The target was an NHL repeat-containing protein from bdelloid rotifers, possibly a single domain of it. Its site was formed mostly by strands, with aromatic and aliphatic side chains flanked by charged ones. All binding described here was predicted by computation, as were the structures, and nothing was tested in an assay.

Target sequence: MVEGAKQGIVVAGGQGEGNGLTQLSYPKGVVVDQLHTVYVADRGNDRIMRWPKGATQGSVIIGGNGRGEQSNQLNQPFGLSFDRHGNLYVVDCGNHRVQICNMNSNAQDLFRIDLDTI

Starting 78-residue minibinder: DEDEKKTLEFLLKISKAILEKIKKDGEKSAENSKDLLEVLLAIMDQMEEISEEEKEKAKKELKEISKKVDEKLKELNQ

This is the structural model for those sequences.
């Protein structure tokens, strides 16, 4: 379903390709929560962006600290989804891991599954 | 797209690793496993460059793994 399908309203990105707060680069996944907040895997910028309903610019909630393996970094993220408890899962494809962010706690807990640590 | 195909294979490897982790460590690693498997299915649905046939094949394989996870968790709770 296209966001704002009846009217074609842009709710995330929309200012061309780039790494600014109104821009995206090769995004690879979008989810929308119950409050109509939009979350985007901004793959080309190695970050996860968040647009609350009506926001004119996004904010970076995960990554955006350069491409890398540190807990605050991503490498070509691909796809994201919420579970039934409100946790946000991000496939950090270039790092071969899944990052999990608890969006409902006072302290964000980071859990990850590396393929190499089976 | 080559990136989507690699990602699909990675998601399947994660699901298999979850099953092996549960077999090795029992219930202590199982708490979020079912939630993660459902999330992996949802992410597979977001793929647009993989043929529908390949996508459905991968989803079926993941669902079979999820069923084995369910069976193992039920066994451990007995």
């Amino acid at each position: 379903m296209v966001e704002g399908a009846k009217q074609g309203i842009v709710v995330a990105g929309g200012q061309g390709e780039g790494n600014g707060l109104t821009q995206l680069s090769y995004p690879k996944g979008v989810v929308v929560d119950q409050l109509h907040t939009v979350y985007v895997a901004d793959r080309g910028n190695d970050r996860i962006m968040r647009w609350p309903k009506g926001a004119t610019q996004g904010s970076v909630i995960i990554g955006g600290n350069g491409r890398g393996e540190q807990s605050n970094q991503l490498n070509q993220p691909f796809g994201l989804s919420f579970d039934r408890h409100g946790n946000l899962y991000v496939v950090d494809c270039g790092n071969h891991r899944v990052q999990i962010c608890n969006m409902n706690s006072n302290a964000q807990d980071l859990f990850r599954i590396d393929l190499d640590t089976i | 797209d080559e990136d989507e195909k690699k990602t699909l294979e990675f998601l399947l490897k994660i699901s298999k690793a979850i099953l092996e982790k549960i077999k090795k460590d029992g219930e202590k690693s199982a708490e979020n496993s079912k939630d993660l498997l459902e999330v992996l299915l949802a992410i597979m649905d977001q793929m647009e460059e993989i043929s529908e046939e390949e996508k459905e094949k991968a989803k079926k394989e993941l669902k079979e793994i999820s069923k084995k996870v369910d069976e193992k968790l039920k066994e451990l709770n007995q």

The binder's first helix lay against target Phe78, Val91, His96 and Leu115, and its second against target Leu80, Asp83 and Tyr89. Each mutant was made from the running best, initially this design, and compared with it. All mutations were in the binder.

In Thr7Asp + Ile14Phe, both on the first helix, the threonine had rested on target Phe78 and the isoleucine had only grazed target Val98. The mutant was a far better predicted binder and became the running best. Asp7 kept the Phe78 contact and took over a salt bridge to target Arg43 from binder Asp3. Phe14 reached target Arg97, Val98, Ile113, Asp114 and Leu115, plausibly filling a largely nonpolar patch that isoleucine had left open.

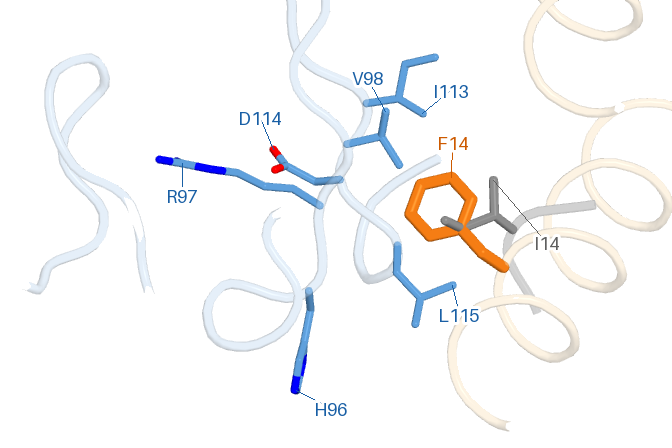
Ile14Phe near target Val98, Ile113 and Leu115, with the old side chain gray, the new one orange and target residues blue. Each close-up shows one of several predicted models, with close polar atoms joined by dashes; the discussion ignores those that don't recur across predictions.

Phe10Lys + Leu11Asp replaced a ring lying on target Val91, Cys93, His96 and Leu115 and a leucine touching target Phe78 and Val91. It scored far below the running best. No reliable binding position emerged, probably because burying charges against this hydrophobic surface was costly.

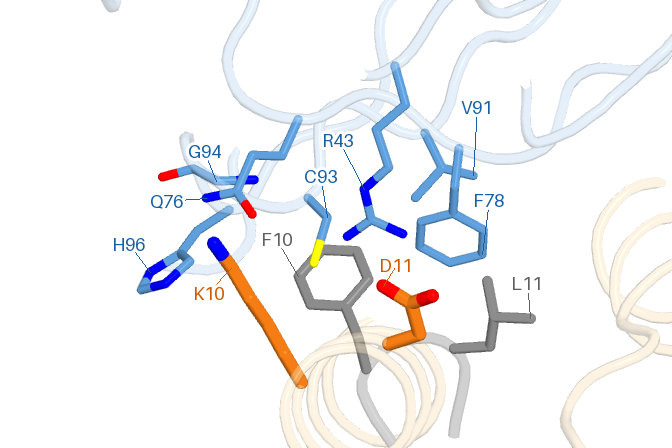
Phe10Lys + Leu11Asp overlaid on the earlier design's pose, near target Phe78, Val91 and His96.

On the second helix, Asp35Pro + Leu36Arg altered an aspartate paired with target Arg84, though close to the like-charged Asp83, and a leucine resting on target Tyr89. The result was a poorer predicted binder. Pro35 made no lasting contact, while Arg36 touched target Tyr89 and Ile113. The lost salt bridge, helix strain from proline or a charge on nonpolar surface could each have contributed.

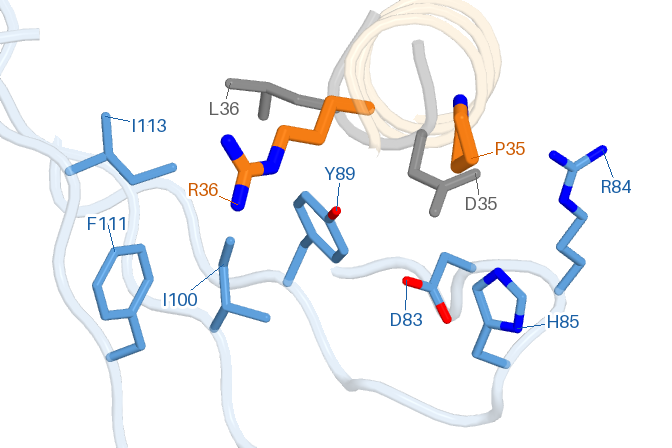
Asp35Pro + Leu36Arg near target Arg84, Tyr89 and Ile113.

Ile18Leu + Ile43Glu changed one isoleucine that brushed target Ile118 and another that sat against target Gly79 and Leu80. This pair scored far below the running best. Leu18 had no persistent contact, and Glu43 hydrogen-bonded to target Ser81 and the Leu80 backbone. Those bonds may not have repaid the cost of stripping water from a carboxylate.

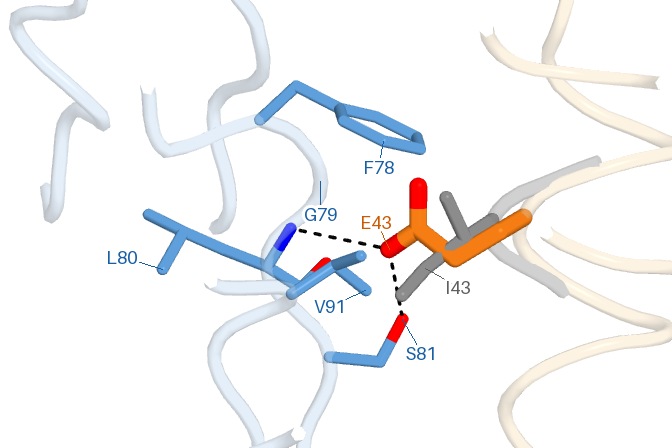
Ile43Glu near target Gly79, Leu80 and Ser81.

Phe10Tyr + Lys21Phe added a hydroxyl to the ring beside target Val91 and His96 and replaced a lysine lying on target Ile118. A much poorer predicted binder resulted. Tyr10 hydrogen-bonded to target His96 and the Cys93 backbone but left Val91, and Phe21 touched target Ile113. The hydroxyl may have drawn the ring out of its hydrophobic seat.

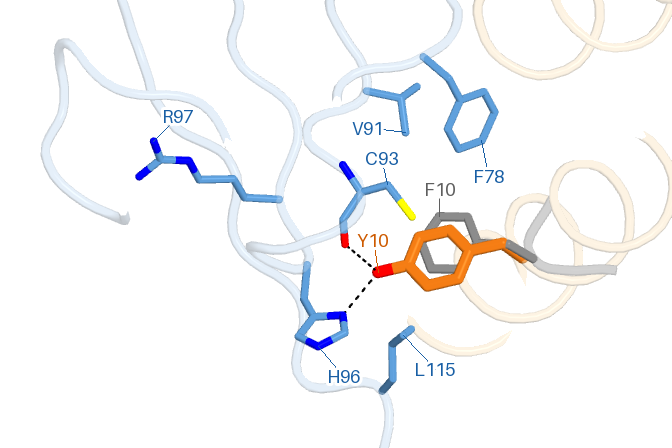
Phe10Tyr near target Val91, Cys93 and His96.

Asp7Val + Phe14Ile removed the aspartate paired with target Arg43 and the ring spanning target Val98, Ile113 and Leu115. The mutant scored below the running best. Val7 touched target Phe78 and Cys93 but could not form the salt bridge. Ile14 retained only Leu115, suggesting that it was too small to cover the patch.

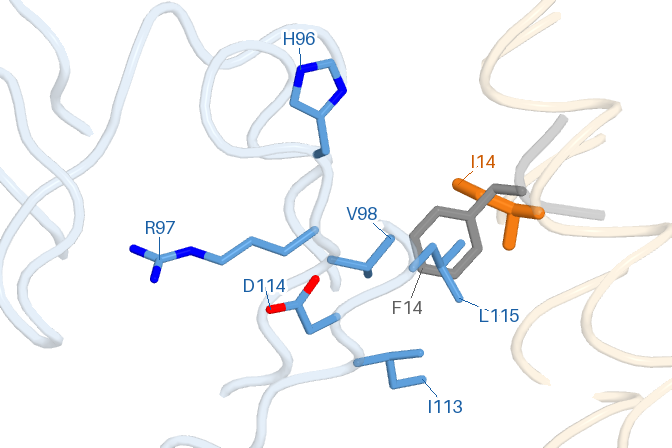
Phe14Ile near target Val98, Ile113 and Leu115.

In Ala17Val + Asp35Asn, the alanine had lightly touched target Leu115 and Ile118, and the aspartate had paired with target Arg84. This was a poorer predicted binder. Val17 packed more fully on both its neighbors, but Asn35 only skimmed the target. Losing the attraction to Arg84 may have outweighed any relief from repulsion by target Asp83.

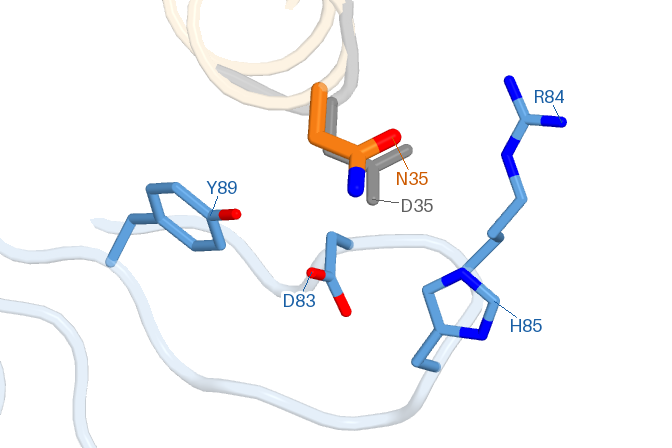
Asp35Asn near target Asp83, Arg84 and His85.

Glu31Gln + Val39Met neutralized another partner of target Arg84 and lengthened a side chain seated on target Asp83 and Tyr89. Its score fell below that of the running best. Gln31 scarcely reached Arg84, while Met39 extended to target Ser81. Either the lost charge pair or crowding at position 39 could have been responsible.

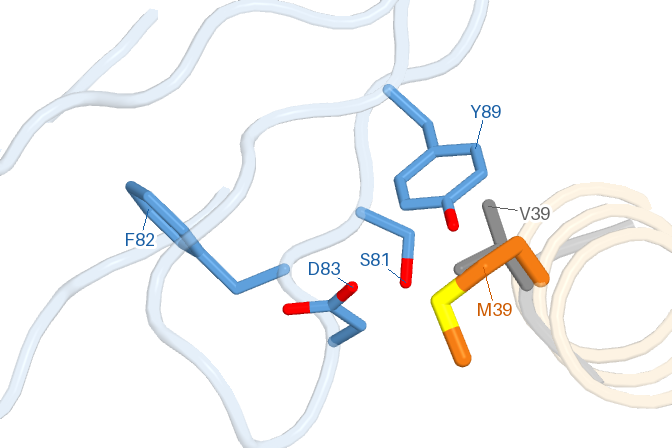
Val39Met near target Ser81, Asp83 and Tyr89.

Glu31Arg + Leu36Tyr reversed the charge facing target Arg84 and enlarged the residue on target Tyr89. It was a poorer predicted binder than the running best. Arg31 held no contact, perhaps repelled by Arg84. Tyr36 added target Ile100 and Ile113, but this wider reach did not improve the pair.

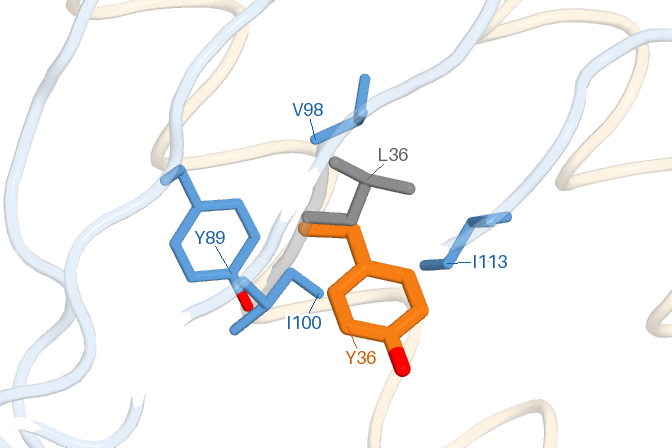
Leu36Tyr near target Tyr89, Ile100 and Ile113.

Asp7Thr + Glu49Phe replaced the aspartate on target Arg43 and Phe78 and a loop glutamate that grazed target Lys28. The mutant scored about level with the running best, which was retained. Thr7 stayed on Phe78, Phe49 found no stable partner, and binder Asp3 resumed the salt bridge to Arg43. Asp7 thus appeared replaceable, pointing to Phe14 as the likelier source of the earlier gain.

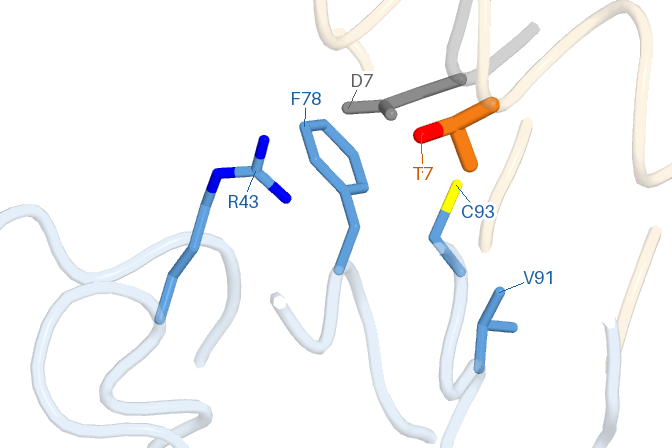
Asp7Thr near target Arg43 and Phe78.

Phe10Met + Leu40Val exchanged the ring on target Val91, Cys93, His96 and Leu115 and shortened a leucine just within reach of Val91. The outcome was a far poorer predicted binder. Met10 kept only Cys93 and Leu115, and Val40 made no regular contact. Like lysine and tyrosine, methionine seemed unable to reproduce the fit of phenylalanine, although each was accompanied by another mutation.

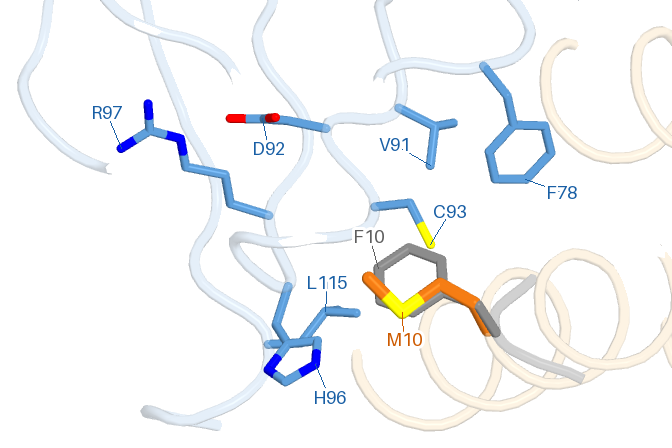
Phe10Met near target Val91, Cys93, His96 and Leu115.

Leu40Phe + Met47Leu changed the same leucine near target Val91 and a loop methionine that by then had no consistent target contact. It scored above the running best, and both mutations were carried forward. Phe40 lay on target Val98 and Leu47 on target Phe78, which binder Phe10 now also touched. Fuller hydrophobic packing was the likely reason, though neither mutation was tried alone.

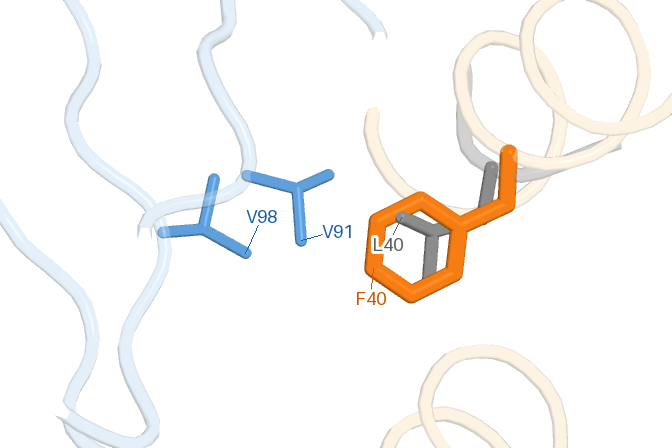
Leu40Phe near target Val91 and Val98.

Asp7Ile + Glu31Gln altered the aspartate on target Arg43 and Phe78 and a glutamate no longer engaged with the target. This combination was a poorer predicted binder. Gln31 also stayed clear, while Ile7 touched target Phe78 and Cys93, both of which binder Phe10 lost. Isoleucine, like valine before it, may have encroached on that ring's space.

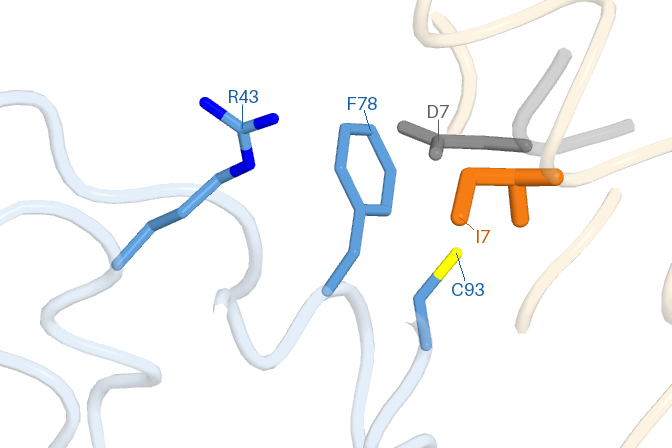
Asp7Ile near target Arg43, Phe78 and Cys93.

In Leu36His + Val39Ile, the leucine had lain on target Tyr89 and Val98, and the valine on target Asp83 and Tyr89. The mutant scored below the running best. His36 hydrogen-bonded to Tyr89 and traded Val98 for target Ile113, while Ile39 reached target Ser81. Added polarity at 36 or added bulk at 39 may have spoiled the fit.

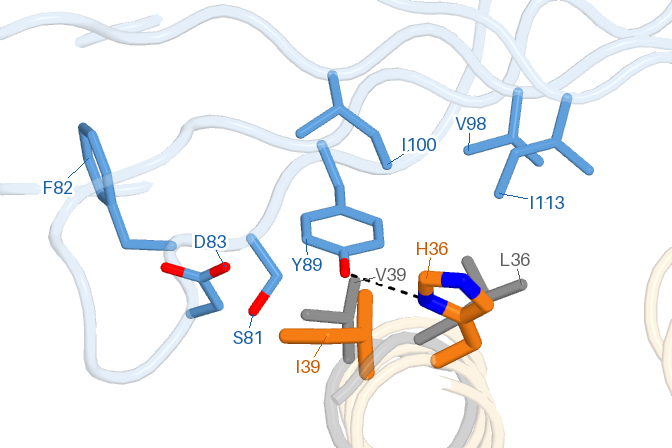
Leu36His + Val39Ile near target Ser81, Tyr89, Val98 and Ile113.

Leu36Glu + Gln46Tyr replaced that leucine on target Tyr89 and Val98, along with a glutamine that touched target Gly29 and hydrogen-bonded to the Leu80 backbone. It was a much poorer predicted binder. Glu36 kept only Tyr89. Tyr46 lay on target Lys28, Gly29 and Gly79 and bonded to the Val30 backbone instead. Both a charge on nonpolar surface and the lost Leu80 bond were plausible costs.

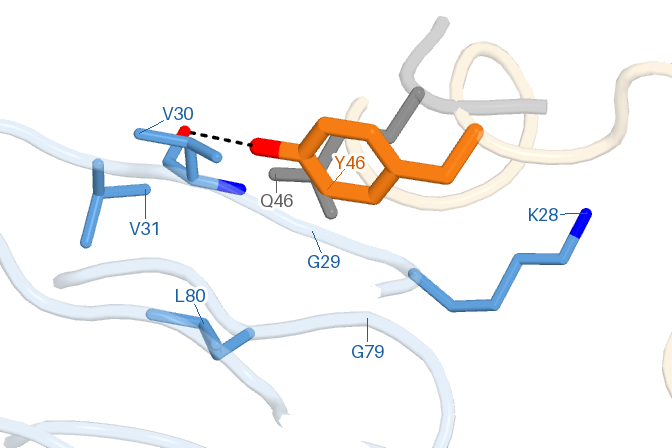
Gln46Tyr near target Lys28, Gly29, Val30 and Leu80.

Glu31Asp + Asp35Ser shortened the unengaged glutamate and removed the carboxylate paired with target Arg84. The score dropped far below that of the running best. Asp31 took up the salt bridge and Ser35 still touched Arg84, but binder Leu11 lost target Val91. These contacts did not readily explain so large a drop.

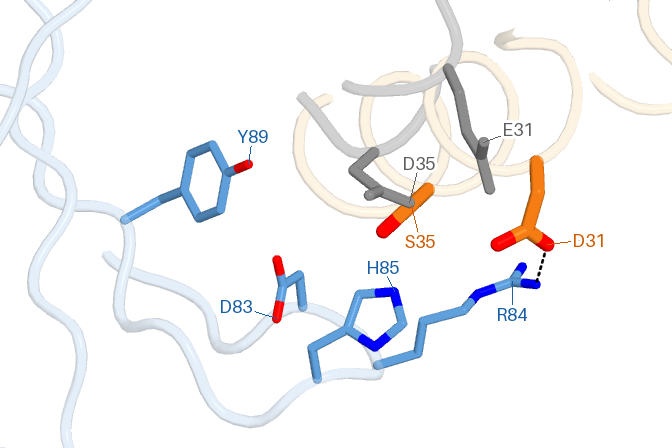
Glu31Asp + Asp35Ser near target Asp83, Arg84 and His85.

The best design overall carried Thr7Asp + Ile14Phe + Leu40Phe + Met47Leu. It was a far better predicted binder than the start, with a confidently modelled interface.

Final sequence: DEDEKKDLEFLLKFSKAILEKIKKDGEKSAENSKDLLEVFLAIMDQLEEISEEEKEKAKKELKEISKKVDEKLKELNQ

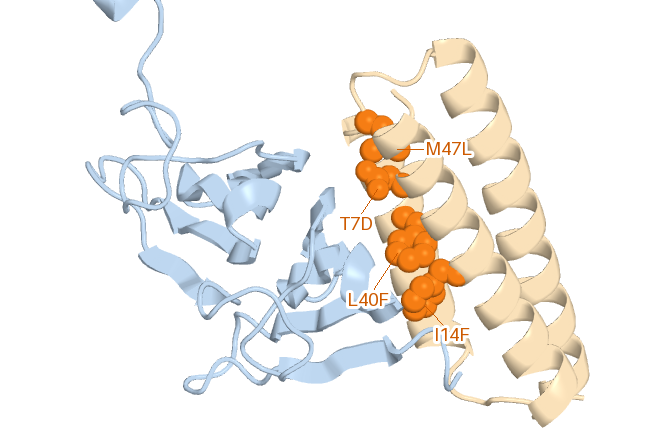
The final complex, with the target pale blue, the binder pale orange and side chains differing from the start as orange spheres.

The predictions favored a binder that covered the target's hydrophobic strands, although paired mutations left individual contributions uncertain. On the first helix, this meant Phe10 and Leu11 over target Phe78 and Val91, and Phe14 across target Val98, Ile113 and Leu115. Further along, it meant Leu36 and a compact Val39 on target Tyr89, Phe40 on target Val98, and aliphatic Ile43 and Leu47 by target Phe78. The preferred polar residues were Asp35 facing target Arg84, Gln46 bonding to the target's Leu80 backbone, and aspartate or threonine at binder position 7. The predictions disfavored mutants with charges at binder positions 10, 11, 36 or 43, other replacements of Phe10, Leu36 or Asp35, a larger residue at 39 or a hydrophobic one at 7, even when these brought new contacts or hydrogen bonds.